The starting design is a 77-residue helical minibinder against a bacterial dihydrolipoamide acyltransferase.

Target sequence: MLKKDLSYTLEKIINSSETAIKMESGGLDVFSTPNLIAFMEKTAFLSVEKYLDKENTTVGISVNAKHLKANLVGDKLSCIATLTEIDGKKLSFEIVVIHEETIVGSCFHDRFIVNKEKFINKLIKR

Starting binder sequence: NHFLKKFAAVKFKAKKDRKFQRKLIKLIKKYMKAQKKVRKAGKKGSEEDQALSMVIRALIRAGQQAIAKEKARQAAQ

Predicted structure:
């Protein structure tokens, strides 16, 4: 049930395609900030998707992320997303990423509930 | 701290839930200790302090959800 304080955890192993060098977002062979943010957003997205009517989904509208520690390919990450506020169709999240009990990053993230077909049709008709 | 006393007192029926209970208590205590150390170093309000607060809140919420689930299970019997 979609309600305040709903939480969800996702785990992943960093692969070689996810480095800053591969993303062209940095000069080191470390887990890139863009991929950290992607992992955070995926976790928040999945945390609520199954509670929505099938015609609906969420879209990201803001990300305020901090990348606090570097990680190497092969590191196992854990991401926890918590739904902290529901304001009509706006969903607000607190997100933390952890590696071996060390905090890797944190994020404040907002998503908006939309009708899939209606959202895409508006973009096509623009 | 108040949450930890309440959570530790809960009698979970399933072995997996008692294991989760012990693990969660240990982890919350570890992060609280880390946050206390950060704050003693004059870093209250830092990015690290804020991230520790987020983790601690998330773990407490997970424990609260486990309590609610156990209460619902017992009430359904």
């Amino acid at each position: 049930m979609l309600k305040k304080d709903l939480s969800y955890t996702l785990e992943k192993i960093i692969n070689s395609s996810e480095t800053a060098i591969k993303m062209e977002s940095g000069g080191l062979d470390v887990f890139s900030t863009p991929n950290l943010i992607a992992f955070m957003e995926k976790t928040a997205f999945l945390s609520v998707e199954k509670y929505l009517d099938k015609e609906n989904t969420t879209v990201g509208i803001s990300v305020n992320a901090k990348h606090l520690k570097a990680n190497l390919v092969g590191d196992k990450l854990s991401c926890i997303a918590t739904l902290t506020e529901i304001d009509g169709k706006k969903l607000s999240f607190e997100i933390v990423v952890i590696h071996e009990e060390t905090i890797v990053g944190s994020c404040f993230h907002d998503r908006f509930i939309v009708n899939k077909e209606k959202f895409i049709n508006k973009l096509i008709k623009r | 701290n108040h949450f930890l006393k309440k959570f530790a007192a809960v009698k979970f029926k399933a072995k997996k839930d008692r294991k989760f209970q012990r693990k969660l208590i240990k982890l919350i205590k570890k992060y609280m200790k880390a946050q206390k150390k950060v704050r003693k170093a004059g870093k209250k309000g830092s990015e690290e302090d804020q991230a520790l607060s987020m983790v601690i809140r998330a773990l407490i919420r997970a424990g609260q959800q486990a309590i609610a689930k156990e209460k619902a299970r017992q009430a359904a019997q």

The binder's third helix lies across the target's β-strands, covering a hydrophobic patch of Ile80, Val96, Ile98 and Ile103 and forming salt bridges around it. Its second helix meets a target loop at Glu101. All structures and binding changes described here are computed predictions, not measurements.

## Step 1: Arg57→Asn

Binder Arg57, in helix 3, forms a salt bridge with target Glu94. With Arg57→Asn, predicted binding comes out about equal to that of the starting design. The shorter, neutral asparagine finds no lasting partner, which suggests that the bridge adds little. The mutation is not kept.

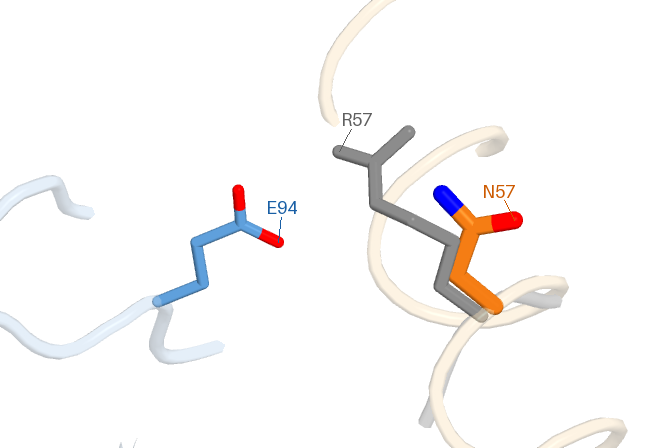
Arg57→Asn beside target Glu94, with the old side chain in gray, the new one in orange and the target in blue. The close-ups each come from a single predicted structure, whose polar contacts are dashed; some don't hold up in repeat predictions, and the text doesn't count them.

## Step 2: Ala51→Gln/Val55→Leu

In helix 3, Ala51 touches target Ile103, while Val55 rests against target Val96, Ile98 and Ile103. With both mutations, predicted binding weakens. No reliable bound structure emerges, but two larger side chains may crowd this patch. Neither is kept.

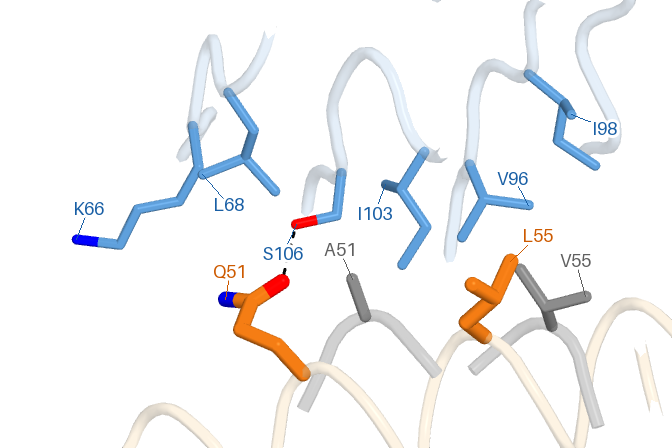
Ala51→Gln/Val55→Leu near target Leu68, Val96, Ile98 and Ile103.

## Step 3: Tyr31→Arg/Met54→Leu

Tyr31, in helix 2, hydrogen-bonds to the backbone of target Glu101 and touches target Ile103. Met54, in helix 3, spans target Glu94, Val96, Ser106 and Phe108. The double mutant is predicted to fall far short of the starting design and is dropped. Its placement is uncertain; losing the aromatic ring, methionine's flexible reach or both could be responsible.

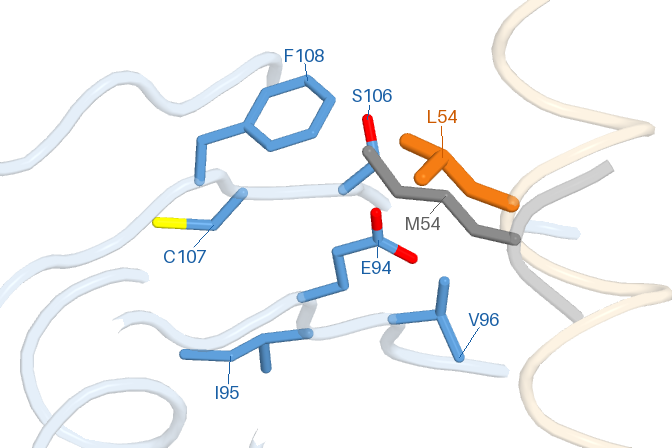
Met54→Leu near target Glu94, Val96, Ser106 and Phe108.

## Step 4: Gln50→Asn/Arg61→Lys

In helix 3, Gln50 leans on target Phe108, while Arg61 pairs with target Asp5 and touches target Thr82. After these mutations, computed binding remains comparable. Lys61 preserves the charge and both partners, whereas Asn50 loses a contact that seems dispensable. The starting design stays.

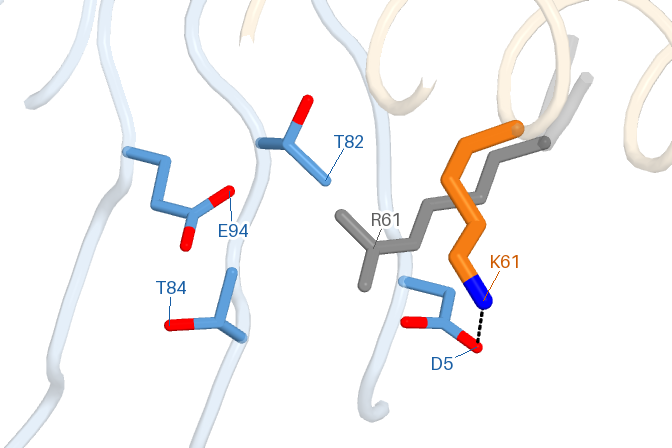
Arg61→Lys near target Asp5 and Thr82.

## Step 5: Ala51→Met

Binder Ala51 reaches only target Ile103. With Ala51→Met, modelled binding comes out about the same. Methionine also reaches target Leu68, but packing is lost between binder Glu47 and target Lys66, and between binder Val55 and target Val96. The gain and losses may cancel, and Ala51 stays.

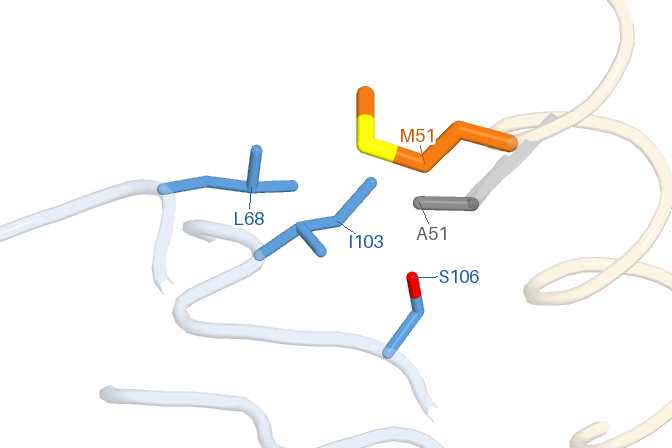
Ala51→Met near target Leu68, Ile103 and Ser106.

## Step 6: Met54→Asn/Arg61→Tyr

Binder Met54 covers the target's strands around Val96, and binder Arg61 bridges to target Asp5. With both replaced, predicted binding weakens sharply, and the pair is discarded. The new contacts cannot be assigned reliably, but asparagine is probably too short and polar to replace methionine, and tyrosine cannot form a salt bridge.

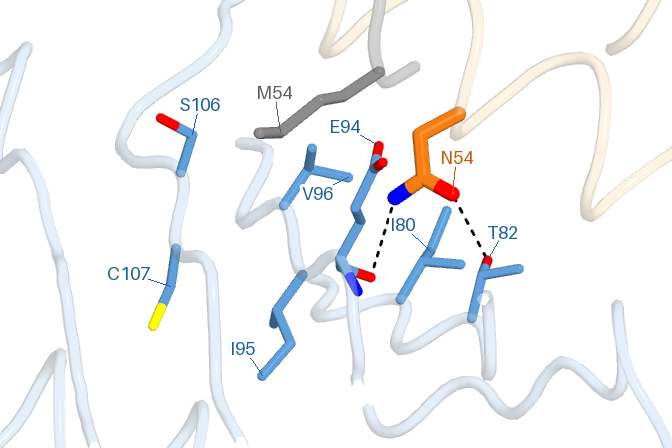
Met54→Asn near target Glu94, Val96 and Ser106.

## Step 7: Leu27→Pro/Arg57→Glu

Leu27, in helix 2, lies against target Glu101, and binder Arg57 pairs with target Glu94. This variant underperforms the starting design in predicted binding and is set aside. Pro27 makes no stable contact and may distort its helix, while Glu57 brings a negative charge close to target Glu94, probably repelling it.

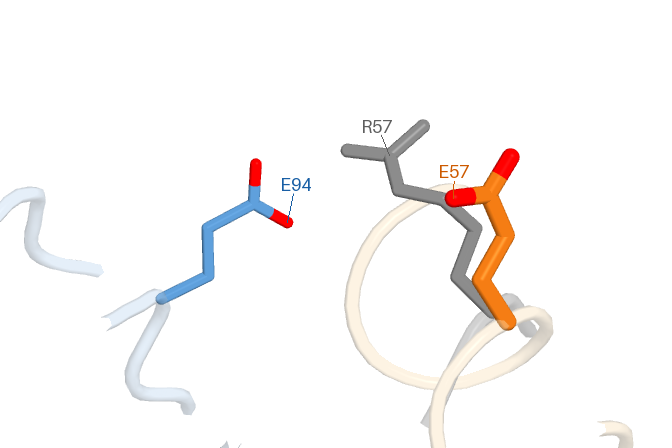
Arg57→Glu beside target Glu94.

## Step 8: Arg57→Asn/Arg61→Pro

These binder arginines form salt bridges with target Glu94 and Asp5, respectively. After the mutations, computed binding deteriorates, so both arginines stay. Neither new residue holds a contact. Since Asn57 alone is tolerated, the likely cause is proline disturbing helix 3, or the loss of both bridges at once.

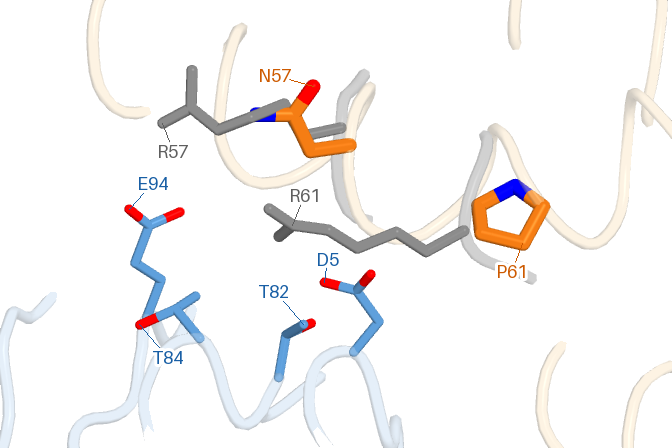
Arg57→Asn/Arg61→Pro near target Asp5, Thr82 and Glu94.

## Step 9: Met54→Gly/Ala58→Leu

Binder Met54 sits over target Val96 and its neighbours, and Ala58, one helical turn along, touches target Ile80. With these mutations, predicted binding comes out far weaker, and no dependable arrangement is found. Glycine removes a side chain and tends to loosen helices, while leucine may be too bulky. Neither is kept.

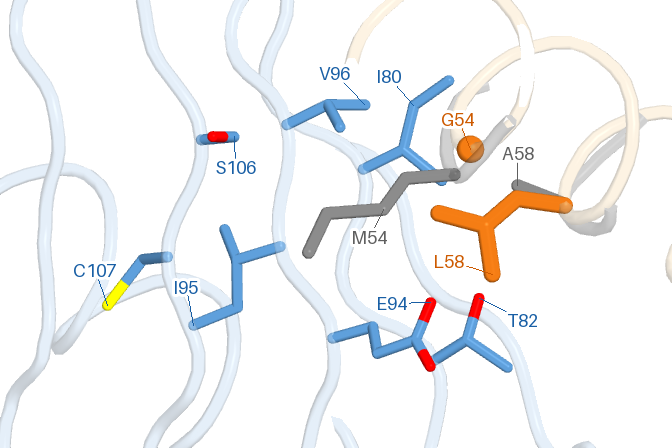
Met54→Gly/Ala58→Leu near target Ile80, Glu94, Val96 and Ser106.

## Step 10: Ala51→Ile/Arg61→Lys

Binder Ala51 touches target Ile103, and binder Arg61 engages target Asp5 and Thr82. With both mutations, predicted binding improves greatly, making this the best design so far.

Ile51 adds target Leu68 to its contacts, and Lys61 keeps arginine's partners. Elsewhere, binder Lys23 gains a salt bridge with target Glu11, and binder Ala58 reaches target Val96. Fuller hydrophobic packing is a plausible reason, though neither mutation is tested alone. Both carry forward.

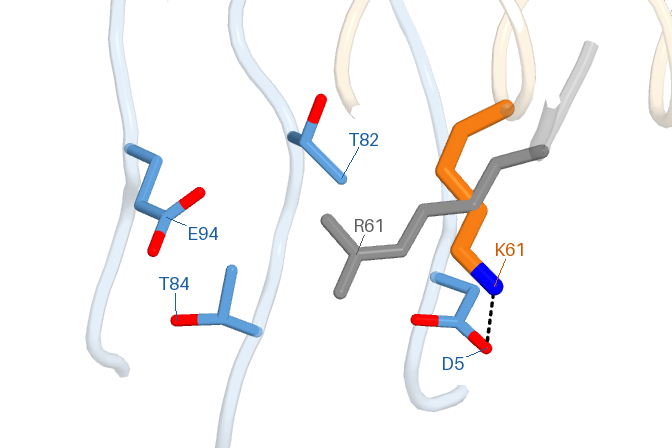
Arg61→Lys near target Asp5, Thr82, Thr84 and Glu94.

## Step 11: Tyr31→Lys/Arg57→Tyr

Binder Tyr31 contacts the target's Glu101 backbone and Ile103, while binder Arg57 pairs with target Glu94. The double mutant is predicted to underperform the best design so far and is dropped. Lys31 keeps both contacts, and Tyr57 turns to target Asp5 and Thr82, but the contacts just gained by binder Lys23 and Ala58 disappear. A flexible lysine may support the interface less well than a ring.

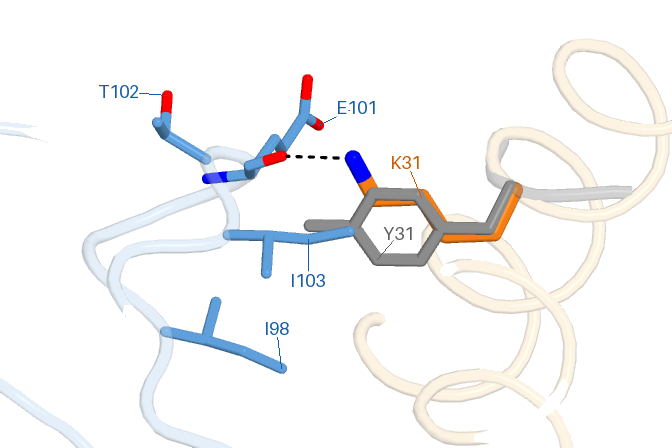
Tyr31→Lys near target Ile98, Glu101 and Ile103.

## Step 12: Tyr31→Asn

Here binder Tyr31, with its hold on target Glu101 and Ile103, changes alone. After Tyr31→Asn, modelled binding deteriorates. Asparagine loses the backbone hydrogen bond and only grazes target Ile103, suggesting that this position needs more reach and nonpolar surface. Tyr31 stays.

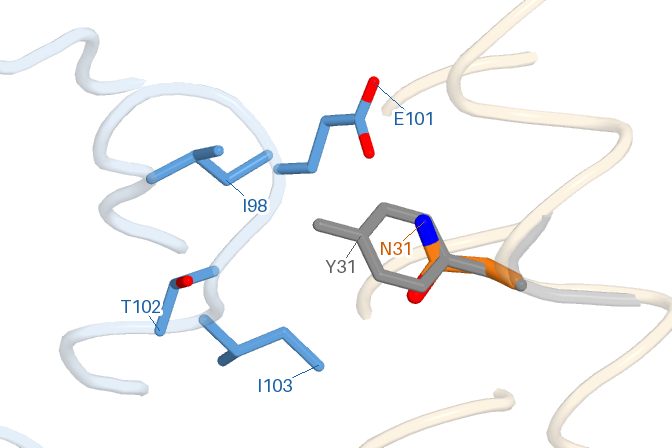
Tyr31→Asn near target Glu101 and Ile103.

## Step 13: Leu27→Lys/Ile51→Phe

Binder Leu27 rests on target Glu101, and binder Ile51 on target Leu68 and Ile103. With these mutations, predicted binding comes out weaker, and neither is kept. Lys27 hardly meets the loop, and Phe51 trades target Ile103 for Ser106. The binder shifts, perhaps to accommodate the ring, and its Lys30 loses a salt bridge with target Glu101.

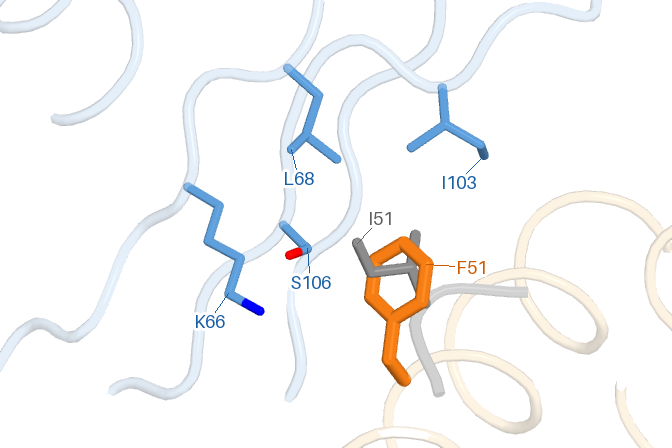
Ile51→Phe near target Leu68, Ile103 and Ser106.

## Step 14: Gln65→Thr

Gln65, in helix 3, now lies against target Ser7 and hydrogen-bonds to its backbone. With Gln65→Thr, computed binding holds steady. Threonine only brushes that serine, and the bridge from binder Lys23 to target Glu11 is lost, so neither interaction appears essential. Gln65 stays.

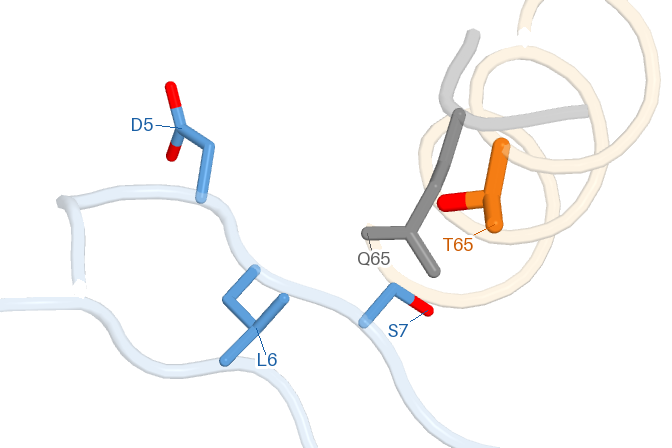
Gln65→Thr near target Asp5, Leu6 and Ser7.

## Step 15: Lys23→Phe/Ala58→Val

Lys23, in helix 2, pairs with target Glu11, while binder Ala58 touches target Ile80 and Val96. This variant outperforms the best design so far in predicted binding, and both mutations carry forward.

Binder Phe23 and Leu27 now meet target Ile98, Val58 adds target Glu94, and helix 2 gains contacts with target Glu101. Better coverage of the hydrophobic patch probably helps, but the two mutations' shares cannot be separated.

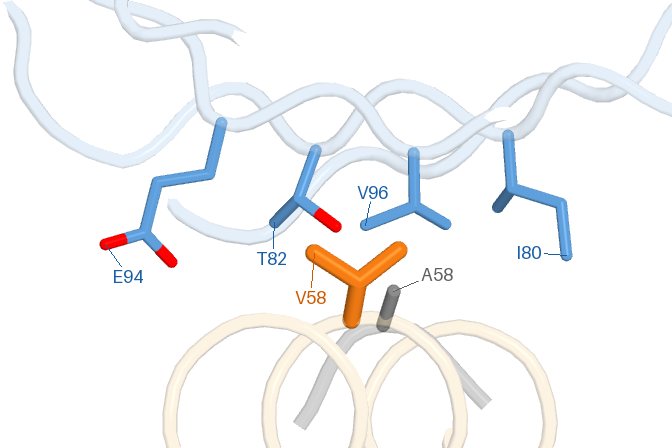
Ala58→Val near target Ile80, Glu94 and Val96.

## Step 16: Lys26→His/Glu47→Gln

Lys26, in helix 2, forms a salt bridge with target Glu101, as does Glu47, in helix 3, with target Lys66. After both mutations, predicted binding remains comparable. His26 hydrogen-bonds to the same glutamate and Gln47 still touches the lysine, so neutral polar contacts may suffice here. Neither is kept.

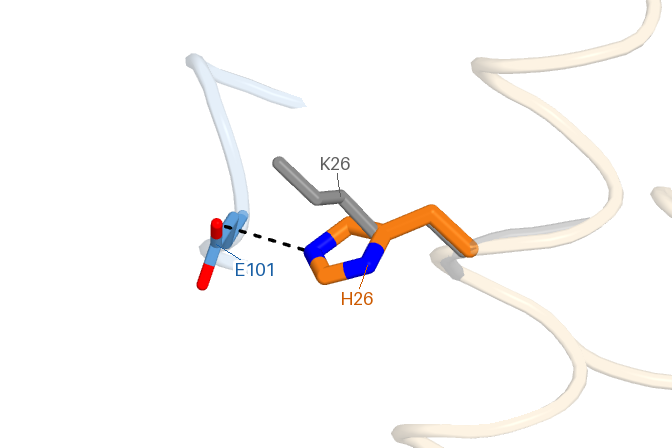
Lys26→His beside target Glu101.

## Step 17: Val55→Ala

Binder Val55 currently contacts target Val96 and Ile103. With Val55→Ala, predicted binding comes out stronger, and the mutation is kept. Alanine touches only target Ile103, but binder Ile51 regains a contact with that residue, lost in step 15, and binder Phe20 reaches target Thr9. The smaller side chain may let its neighbours settle more closely.

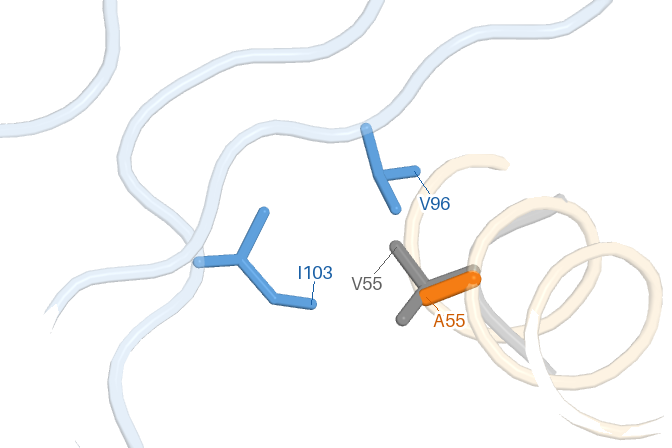
Val55→Ala near target Val96 and Ile103.

## Step 18: Lys30→Ala/Tyr31→Phe

Both binder residues hold target Glu101, Lys30 by a salt bridge and Tyr31 by a backbone hydrogen bond. The double mutant is predicted to match the best design so far and is not adopted. Both polar links disappear, but Phe31 nestles against target Ile98, Glu101 and Ile103, suggesting that the ring matters more than its hydroxyl.

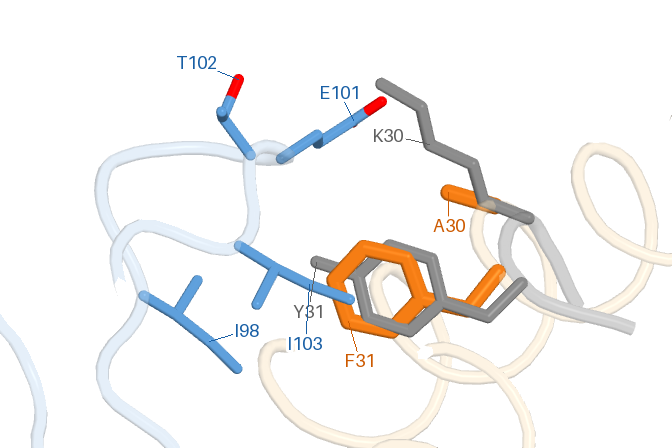
Lys30→Ala/Tyr31→Phe near target Ile98, Glu101 and Ile103.

## What the predictions favor

The best design overall carries Lys23→Phe/Ala51→Ile/Val55→Ala/Ala58→Val/Arg61→Lys. It is predicted to bind far better than the starting design, with a confidently modelled interface.

Final binder sequence: NHFLKKFAAVKFKAKKDRKFQRFLIKLIKKYMKAQKKVRKAGKKGSEEDQILSMAIRVLIKAGQQAIAKEKARQAAQ

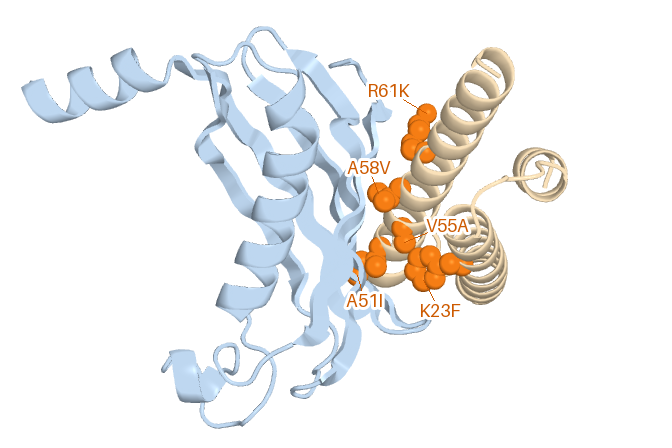
The final complex, with the target in pale blue, the binder in pale orange and side chains that differ from the start as orange spheres.

The predictions favor a hydrophobic face on helix 3 with carefully matched sizes: isoleucine at 51 against target Leu68 and Ile103, methionine at 54 over target Val96 and Phe108, a small alanine at 55, and valine at 58 against target Ile80. Every variant replacing Met54 fares far worse, although each carries a second mutation. On helix 2, they favor an aromatic ring at 31 beside the target's Glu101 loop. The role of binder Phe23 is less clear, since it arrives with Val58 and is not among the final model's main contacts.

The polar rim is more forgiving. Lysine or arginine at binder position 61 suits target Asp5, and the salt bridges from binder positions 26, 30, 47 and 57 each appear replaceable. The predictions argue against a short polar residue at 31. On the less direct evidence of paired mutations, they also disfavor prolines in the contact helices, a negative charge facing target Glu94, phenylalanine at 51, and leucine at 55 or 58.